# A helical minibinder against Paracoccus moxZ

A tryptophan on a loop near the N-terminus is the landmark of this site on moxZ, a protein from Paracoccus. Glutamates follow it along the loop, and neighbouring helices present a methionine, arginines and glutamines. The binder was a helical miniprotein of 93 residues.

Target sequence: MAPADAAPDWLEVEDPRTPEAFLAGASGLPAAQLAPSLATLTAHYRESPRMIANRVLQLWREYPDVSLDRMMADLVPPADAPQQSLGPVAQQYRVLRDRGADHAEALAGARGGAGR

Starting binder: MKSADLYKKEALPVIKYLRKEFKKGKNPKELLKALMELEKKEKSKITDPKEKNFLQFAWKEVQYYLKEYEKNGDDDIEEIESFIETWEETVDQ

Backbone model:
Amino acid sequence: MAPADAAPDWLEVEDPRTPEAFLAGASGLPAAQLAPSLATLTAHYRESPRMIANRVLQLWREYPDVSLDRMMADLVPPADAPQQSLGPVAQQYRVLRDRGADHAEALAGARGGAGR
Amino acid sequence: MKSADLYKKEALPVIKYLRKEFKKGKNPKELLKALMELEKKEKSKITDPKEKNFLQFAWKEVQYYLKEYEKNGDDDIEEIESFIETWEETVDQ
């Protein structure tokens, strides 16, 4: 019997875990290390902390050549960036990586992506 | 397979279904139930772990917002519409 396919790596609405505990379980990194990064992302992006956690984990699973904590740190926009949604930033990152950009190039192109 | 191609191949039918049913004002419980059945059917066809993970995320994101909409009324309706637009942009890449 296959494991219950917790393989979705998805924090459901009713899940009792905190988003940082969820990320810790999925990545093997300590929740205490992840919590400040998540709080910073939540301060810059419109999504809830739970949806931010889901979106960053998904992005990391797709591009595991950088660690989750580096992915999270690098997704923080400049301090003067306008409020935006993480979803469009992640999608632009995916497009750029698919066209051959490396991590740094894709991030540079993706930041500010909510407006384009 | 590239993520943009994967969105086009696997997400487009879901996007078209969601847009159609959502604009009809379909009950969120009915939409959620139909999407969960569709997810189960499509997930069983996928063997590549990267494609499976990507598709699970796309489906779970929609289901998350539908569950929140069902629970909290229309508080997250704008997030569902934004999600649909994001997928459409990805497909058009």

In the starting model, the binder's third helix lay across the target's Trp10, Glu12, Met51 and Arg55, while its N-terminal end met the target's Gln91, Arg94 and Asp98. Each round compared one swap in the binder with the incumbent, the best design so far. All structures and all gains or losses in binding were computed, and none was checked by experiment.

## Helix 3 beside the target's acidic loop

The first round changed lysine 67 to serine, and the variant ranked worse. Lys67, on helix 3, had formed a salt bridge with the target's Glu12. Serine is short and uncharged and probably could not span that gap, although the variant's placement was too uncertain to show its contacts.

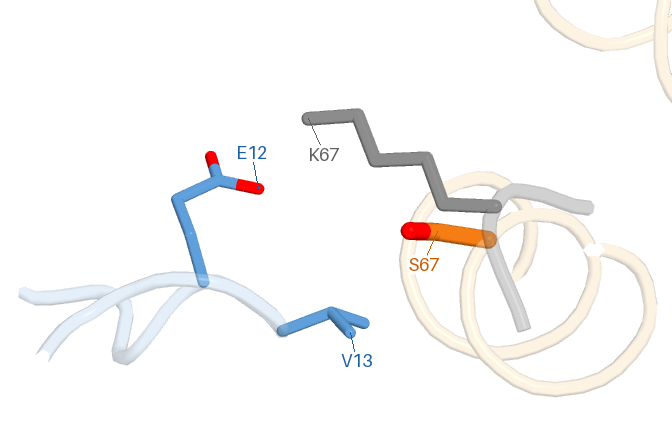
Lysine 67 to serine near the target's Glu12 and Val13, with the variant laid onto the earlier pose, the old side chain gray, the new one orange and target residues blue. These views use one predicted model apiece and draw its polar contacts as dashes; some don't hold up in repeat predictions, and the text doesn't count them.

Changing lysine 71 to glutamate came out behind in the prediction. One turn further along the helix, Lys71 had only grazed the target's Val13 and Glu14. No reliable binding mode emerged for the variant, but an acid near Glu14 may have been repelled.

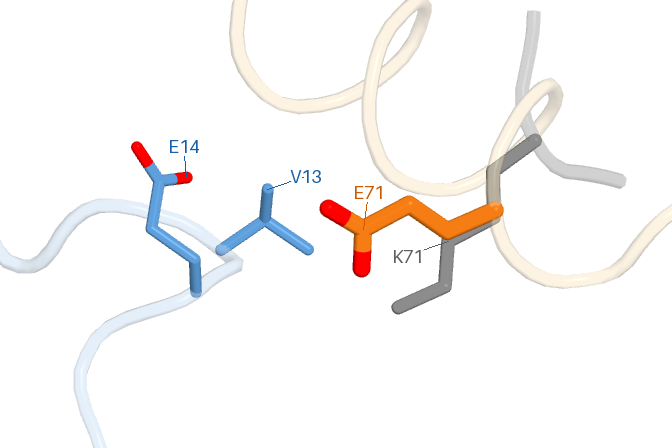
Lysine 71 to glutamate, with the target's Val13 and Glu14.

Lysine 67 to arginine also ranked worse. Arginine kept the charge that had paired with the target's Glu12, yet the complex could not be modelled with confidence. Positive charge alone was evidently insufficient, and the contacts did not reveal why.

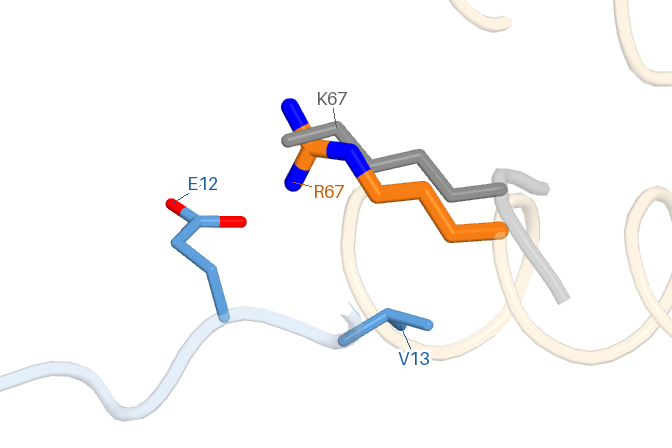
Lysine 67 to arginine, laid onto the earlier pose beside the target's Glu12 and Val13.

## Helix 3 at Trp10 and Gln58

With phenylalanine 57 changed to glutamate, the design came out behind in the prediction. The ring had rested against the target's Trp10 and Gln58. The variant's pose was uncertain, but covering a carboxylate at an interface costs it favourable contact with water, a plausible penalty here.

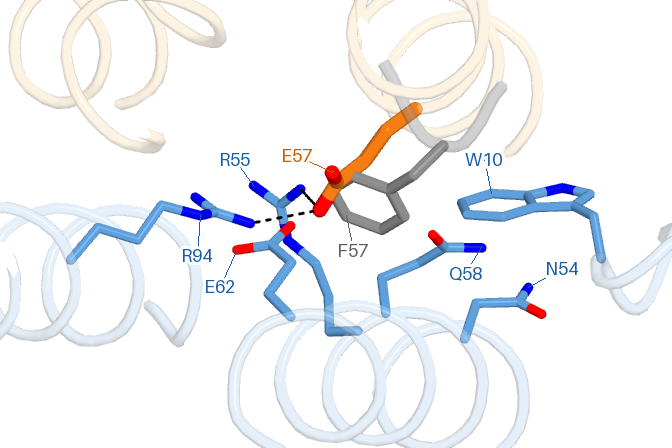
Phenylalanine 57 to glutamate among the target's Trp10, Arg55, Gln58 and Glu62.

Phenylalanine 57 to isoleucine ranked better and became the incumbent. Isoleucine kept the contact with the target's Gln58 and gave up the one with Trp10, while the binder's Lys67 gained a salt bridge to the target's Glu14. A smaller side chain that was still hydrophobic may have let the helix settle more comfortably.

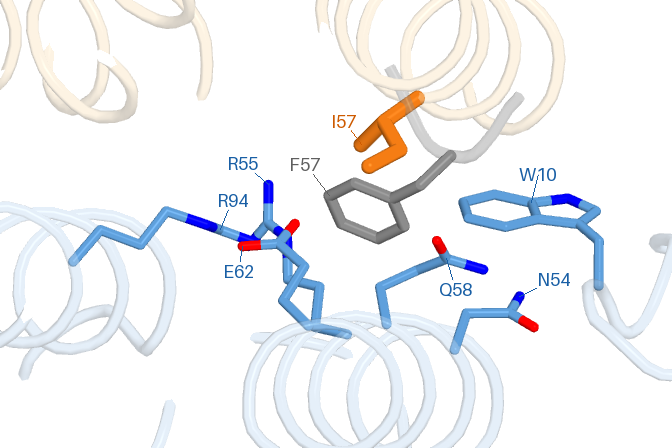
Phenylalanine 57 to isoleucine among the target's Trp10, Arg55, Gln58 and Glu62.

## The rim and the middle of the interface

On helix 1, lysine 8 to glutamate ranked worse than the new incumbent. Lysine had just brushed the target's Gln91, and glutamate made no lasting contact. So faint an interaction did not explain the result.

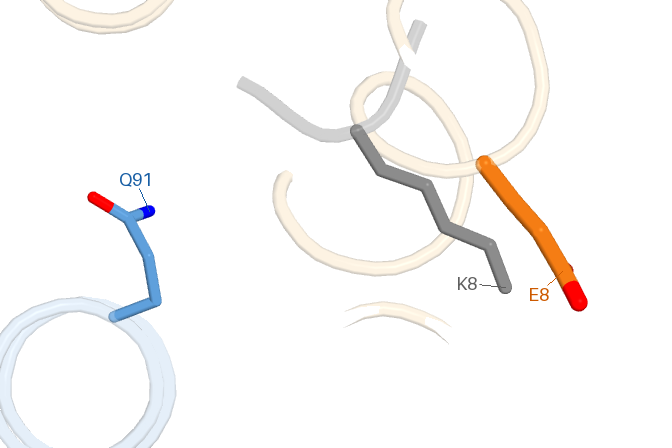
Lysine 8 to glutamate near the target's Gln91.

Back on helix 3, the swap of lysine 60 to valine came out behind in the prediction. Lys60 had lain against the target's Trp10 and formed a salt bridge with Glu12. Lysine suits such a spot because its hydrocarbon stem can cover a ring while its tip reaches an acid. Valine has neither the length nor the charge, which may be why the variant found no dependable pose.

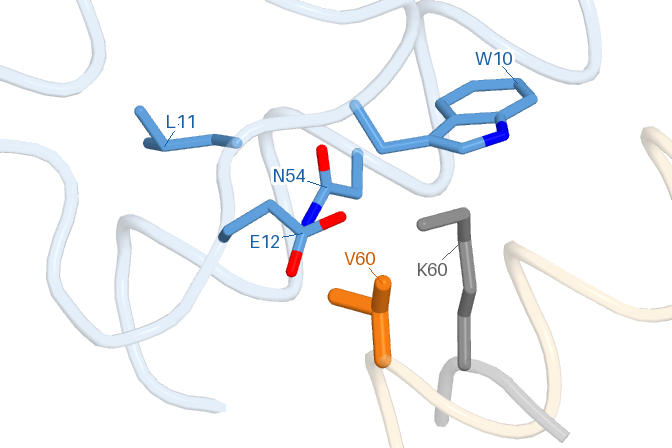
Lysine 60 to valine, with the target's Trp10, Leu11 and Glu12.

Phenylalanine 83 to alanine, on helix 4, ranked about level, and the incumbent stayed. The ring had been in marginal contact with the target's Arg55, and alanine did not engage the target. The bulk at this position apparently added little.

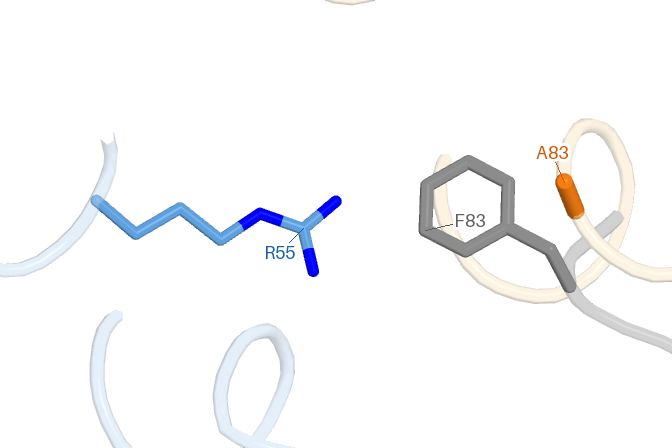
Phenylalanine 83 to alanine near the target's Arg55.

The next round, glutamate 61 to methionine on helix 3, ranked worse. Both side chains fitted against the target's Trp10 and Met51, but only glutamate formed a salt bridge with Arg55. The link from the binder's Lys67 to the target's Glu14 disappeared as well. Since the packing partners were unchanged, the lost charge pairing was the likely cost.

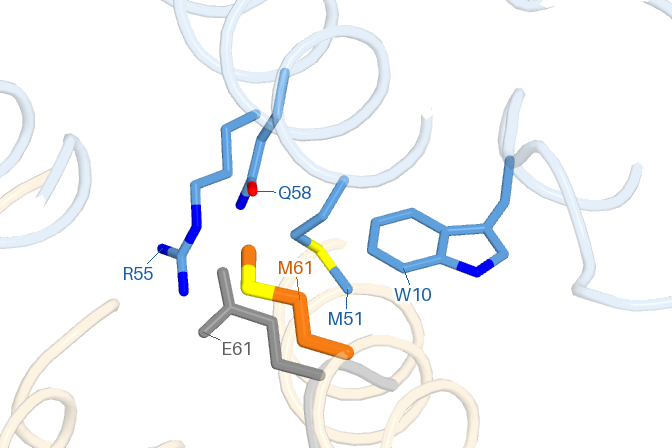
Glutamate 61 to methionine, with the target's Trp10, Met51, Arg55 and Gln58.

Asparagine 53 to aspartate came out behind in the prediction too. Asn53, early in helix 3, had made only glancing contact with the target's Gln58, and the variant could not be placed reliably. The shape hardly changed, so the added negative charge, near the target's Asp9 and Glu62, was a possible cause.

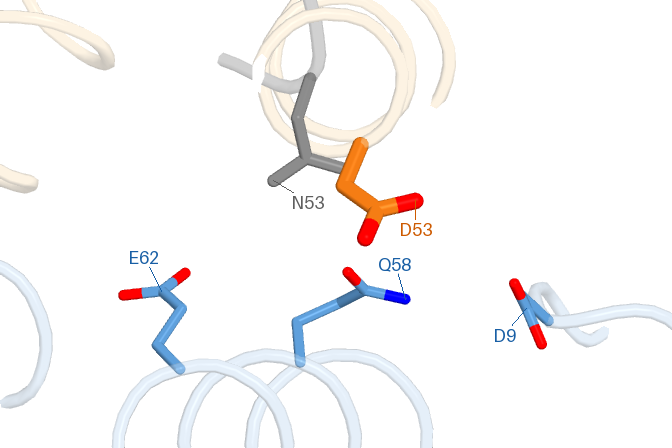
Asparagine 53 to aspartate near the target's Asp9, Gln58 and Glu62.

## Helix 3 around Val13, Arg50 and Pro8

Lysine 67 to tyrosine finished roughly even in the prediction and was not carried forward. Tyrosine kept lysine's contact with the target's Val13 but lost the salt bridges to Glu12 and Glu14, and the binder shifted. Its Ser3 now met the target's Arg94, and its Ala4 made a backbone hydrogen bond to Gln91. Against that, the binder's Glu61 left the target's Trp10, its Tyr65 left Met51, and its Glu39 approached the like charge of Glu12. Gains and losses seemed to cancel, so lysine was not the only workable residue here.

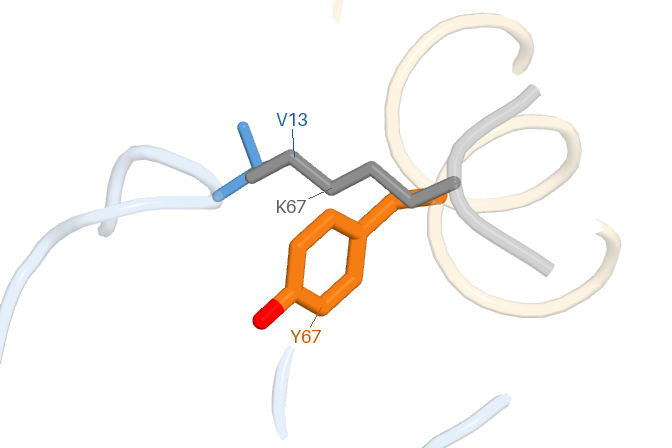
Lysine 67 to tyrosine beside the target's Val13, with the old binder laid onto the new pose.

Tyrosine 64 to threonine came out far ahead in the prediction and became the incumbent. Tyrosine had spread across the target's Glu12, Val13, Arg50 and Met51. Threonine retained Arg50 and Met51 and formed a hydrogen bond with Trp10.

The effects reached well beyond that position. The binder's Glu68 gained a hydrogen bond to the target's Ser48, its Ser3 came against Arg94, and its Ala4 backbone bonded to Gln91. Meanwhile, the binder's Tyr65 parted from the target's Met51, and its Lys67 from Glu12. The large ring may have been propping the surfaces apart, whereas threonine offered a hydroxyl close to the helix backbone.

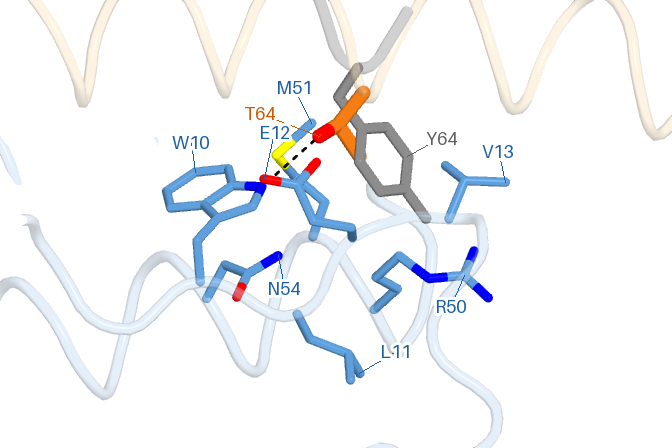
Tyrosine 64 to threonine among the target's Trp10, Glu12, Val13, Arg50 and Met51.

Isoleucine 57 to asparagine ranked worse. In the incumbent, isoleucine touched the target's Pro8 and Gln58. Asparagine stayed against Gln58 and added a hydrogen bond to it, but lost Pro8. Elsewhere, the binder's Lys67 regained the target's Glu12, and its Ser3 left Arg94. Together with the glutamate result, this suggested that nonpolar surface was worth more at position 57 than a polar bond.

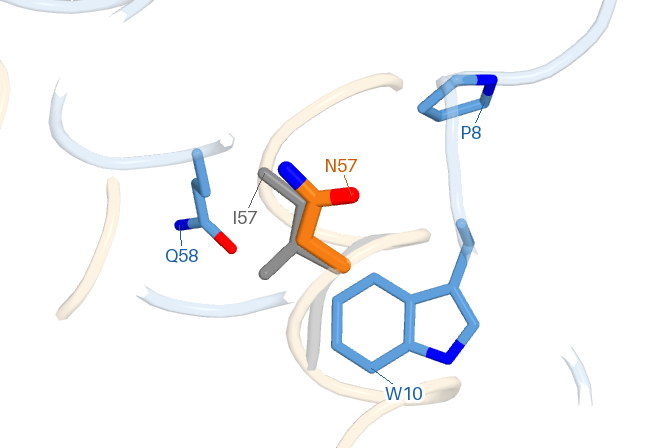
Isoleucine 57 to asparagine, with the target's Pro8, Trp10 and Gln58.

Replacing glutamate 68 with phenylalanine put the design behind in the prediction. Glu68 had hydrogen bonded to the target's Ser48 and lain against Arg50 in a salt bridge, whereas the ring merely skimmed Val13. The binder's Thr64 also lost the target's Arg50. New contacts from the binder's Lys67 to Glu12 and its Gln93 to Gln91 did not compensate, so this polar patch appeared to call for an acid.

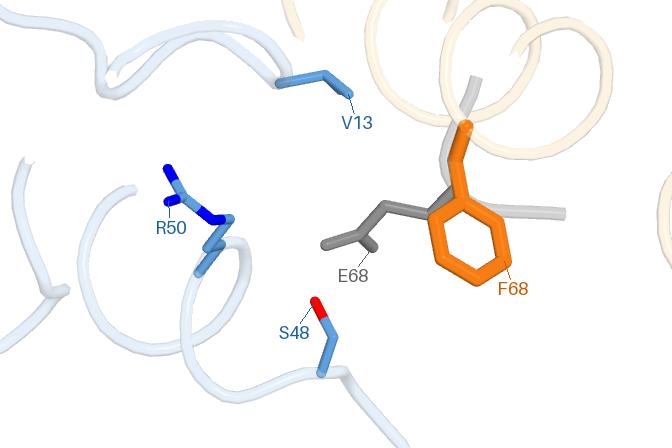
Glutamate 68 to phenylalanine, with the target's Val13, Ser48 and Arg50.

## The binder's N-terminus at Asp98

Lysine 2 to tyrosine ranked worse. From the loop before helix 1, Lys2 had leaned on the target's Asp98 and hydrogen bonded to its backbone. Tyrosine kept the contact without the bond, and the binder's Ser3 and Thr64 lost their respective contacts with the target's Arg94 and Arg50.

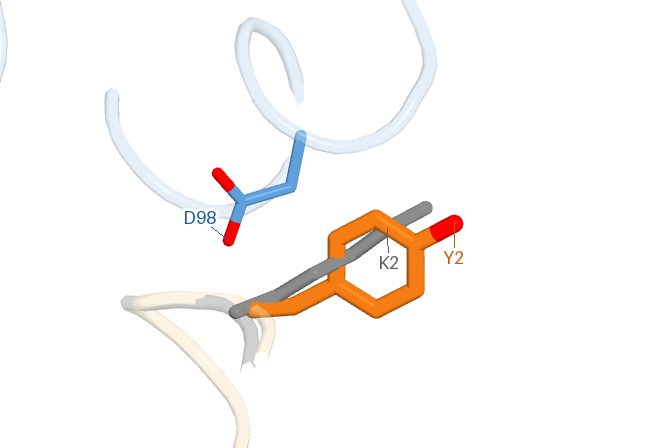
Lysine 2 to tyrosine at the target's Asp98.

Lysine 2 to arginine likewise came out behind in the prediction. Arginine touched the target's Asp98 but also missed the backbone hydrogen bond, and the binder's Ser3 again left Arg94. Because the charge was preserved, lysine's advantage probably lay in the geometry of that bond.

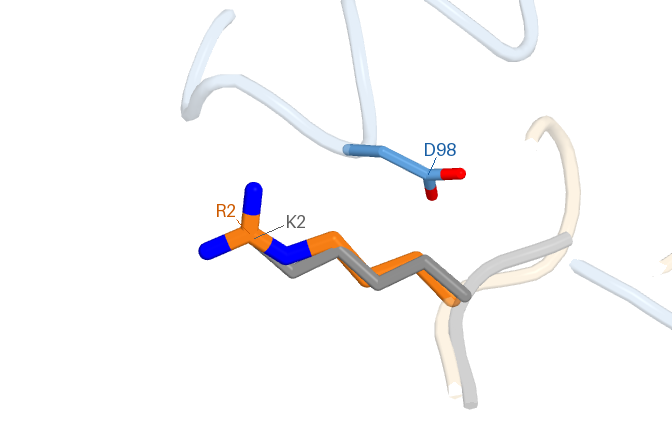
Lysine 2 to arginine at the target's Asp98.

Serine 3 to phenylalanine, at the start of helix 1, ranked better and became the incumbent. The backbone hydrogen bond to the target's Asp98 survived, while the side chain exchanged Arg94 for Glu62 and Tyr63. An aromatic ring could cover a tyrosine and the stem of a glutamate in a way serine could not, which plausibly explained the gain.

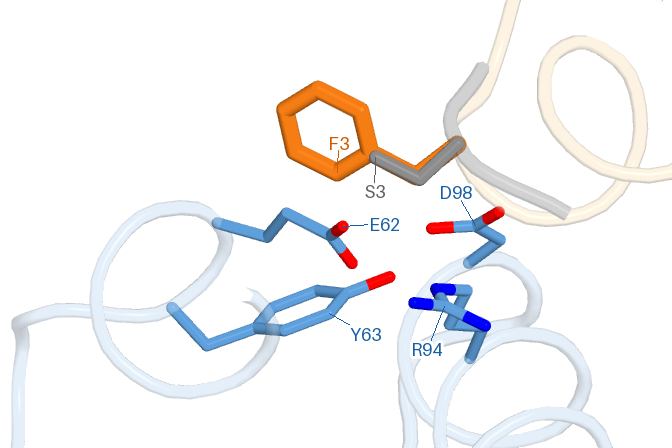
Serine 3 to phenylalanine, with the target's Glu62, Tyr63, Arg94 and Asp98.

## Helix 4

Serine 82 to aspartate ranked about the same and was not kept. Neither residue held a persistent contact with the target, consistent with a position outside the interface.

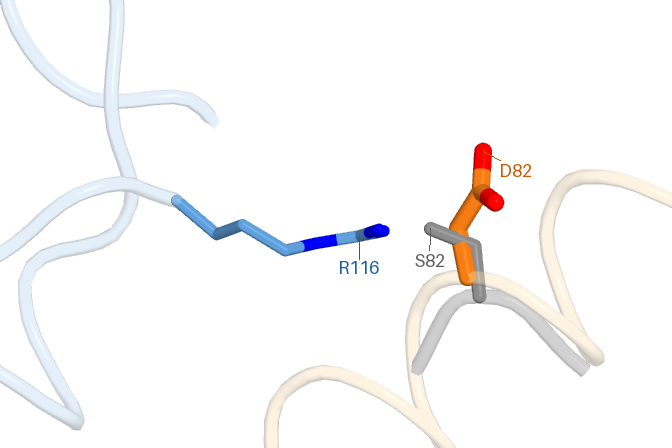
Serine 82 to aspartate, with the target's Arg116.

## The resulting complex

The best design overall carried phenylalanine 57 to isoleucine, tyrosine 64 to threonine and serine 3 to phenylalanine. It came out far ahead of the starting binder in the prediction, and its interface was modelled with confidence.

Final binder: MKFADLYKKEALPVIKYLRKEFKKGKNPKELLKALMELEKKEKSKITDPKEKNFLQIAWKEVQTYLKEYEKNGDDDIEEIESFIETWEETVDQ

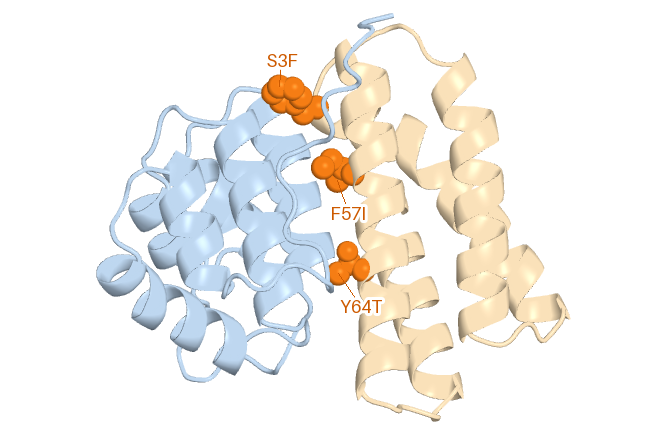
The whole final complex, with the target pale blue, the binder pale orange and the side chains that differ from the start as orange spheres.

## What moxZ asked of a binder

Along helix 3, the predictions favoured compact side chains near the target's Trp10: a hydrophobic isoleucine at binder position 57, against Pro8 and Gln58, and a threonine at 64, hydrogen bonded to Trp10 itself. Around them, they favoured matched charges, with the binder's Lys60 facing the target's Glu12, Glu61 facing Arg55, and Glu68 facing Arg50 and Ser48. At binder position 67, lysine was preferred to serine or arginine, though tyrosine was tolerated in a shifted pose.

At the binder's N-terminus, the models favoured Lys2 for its hydrogen bond to the target's Asp98 backbone, and an aromatic ring at position 3 against Glu62 and Tyr63. The binder's Ala4 and Tyr7 also contacted the target's Gln91 and Arg94, but were never varied.

The predictions argued against aromatic bulk at binder positions 57 and 64, polar residues at 57, hydrophobic replacements for the paired charges at 60, 61 and 68, and new acids at 8, 53 and 71. The swaps tried at 82 and 83 made little predicted difference.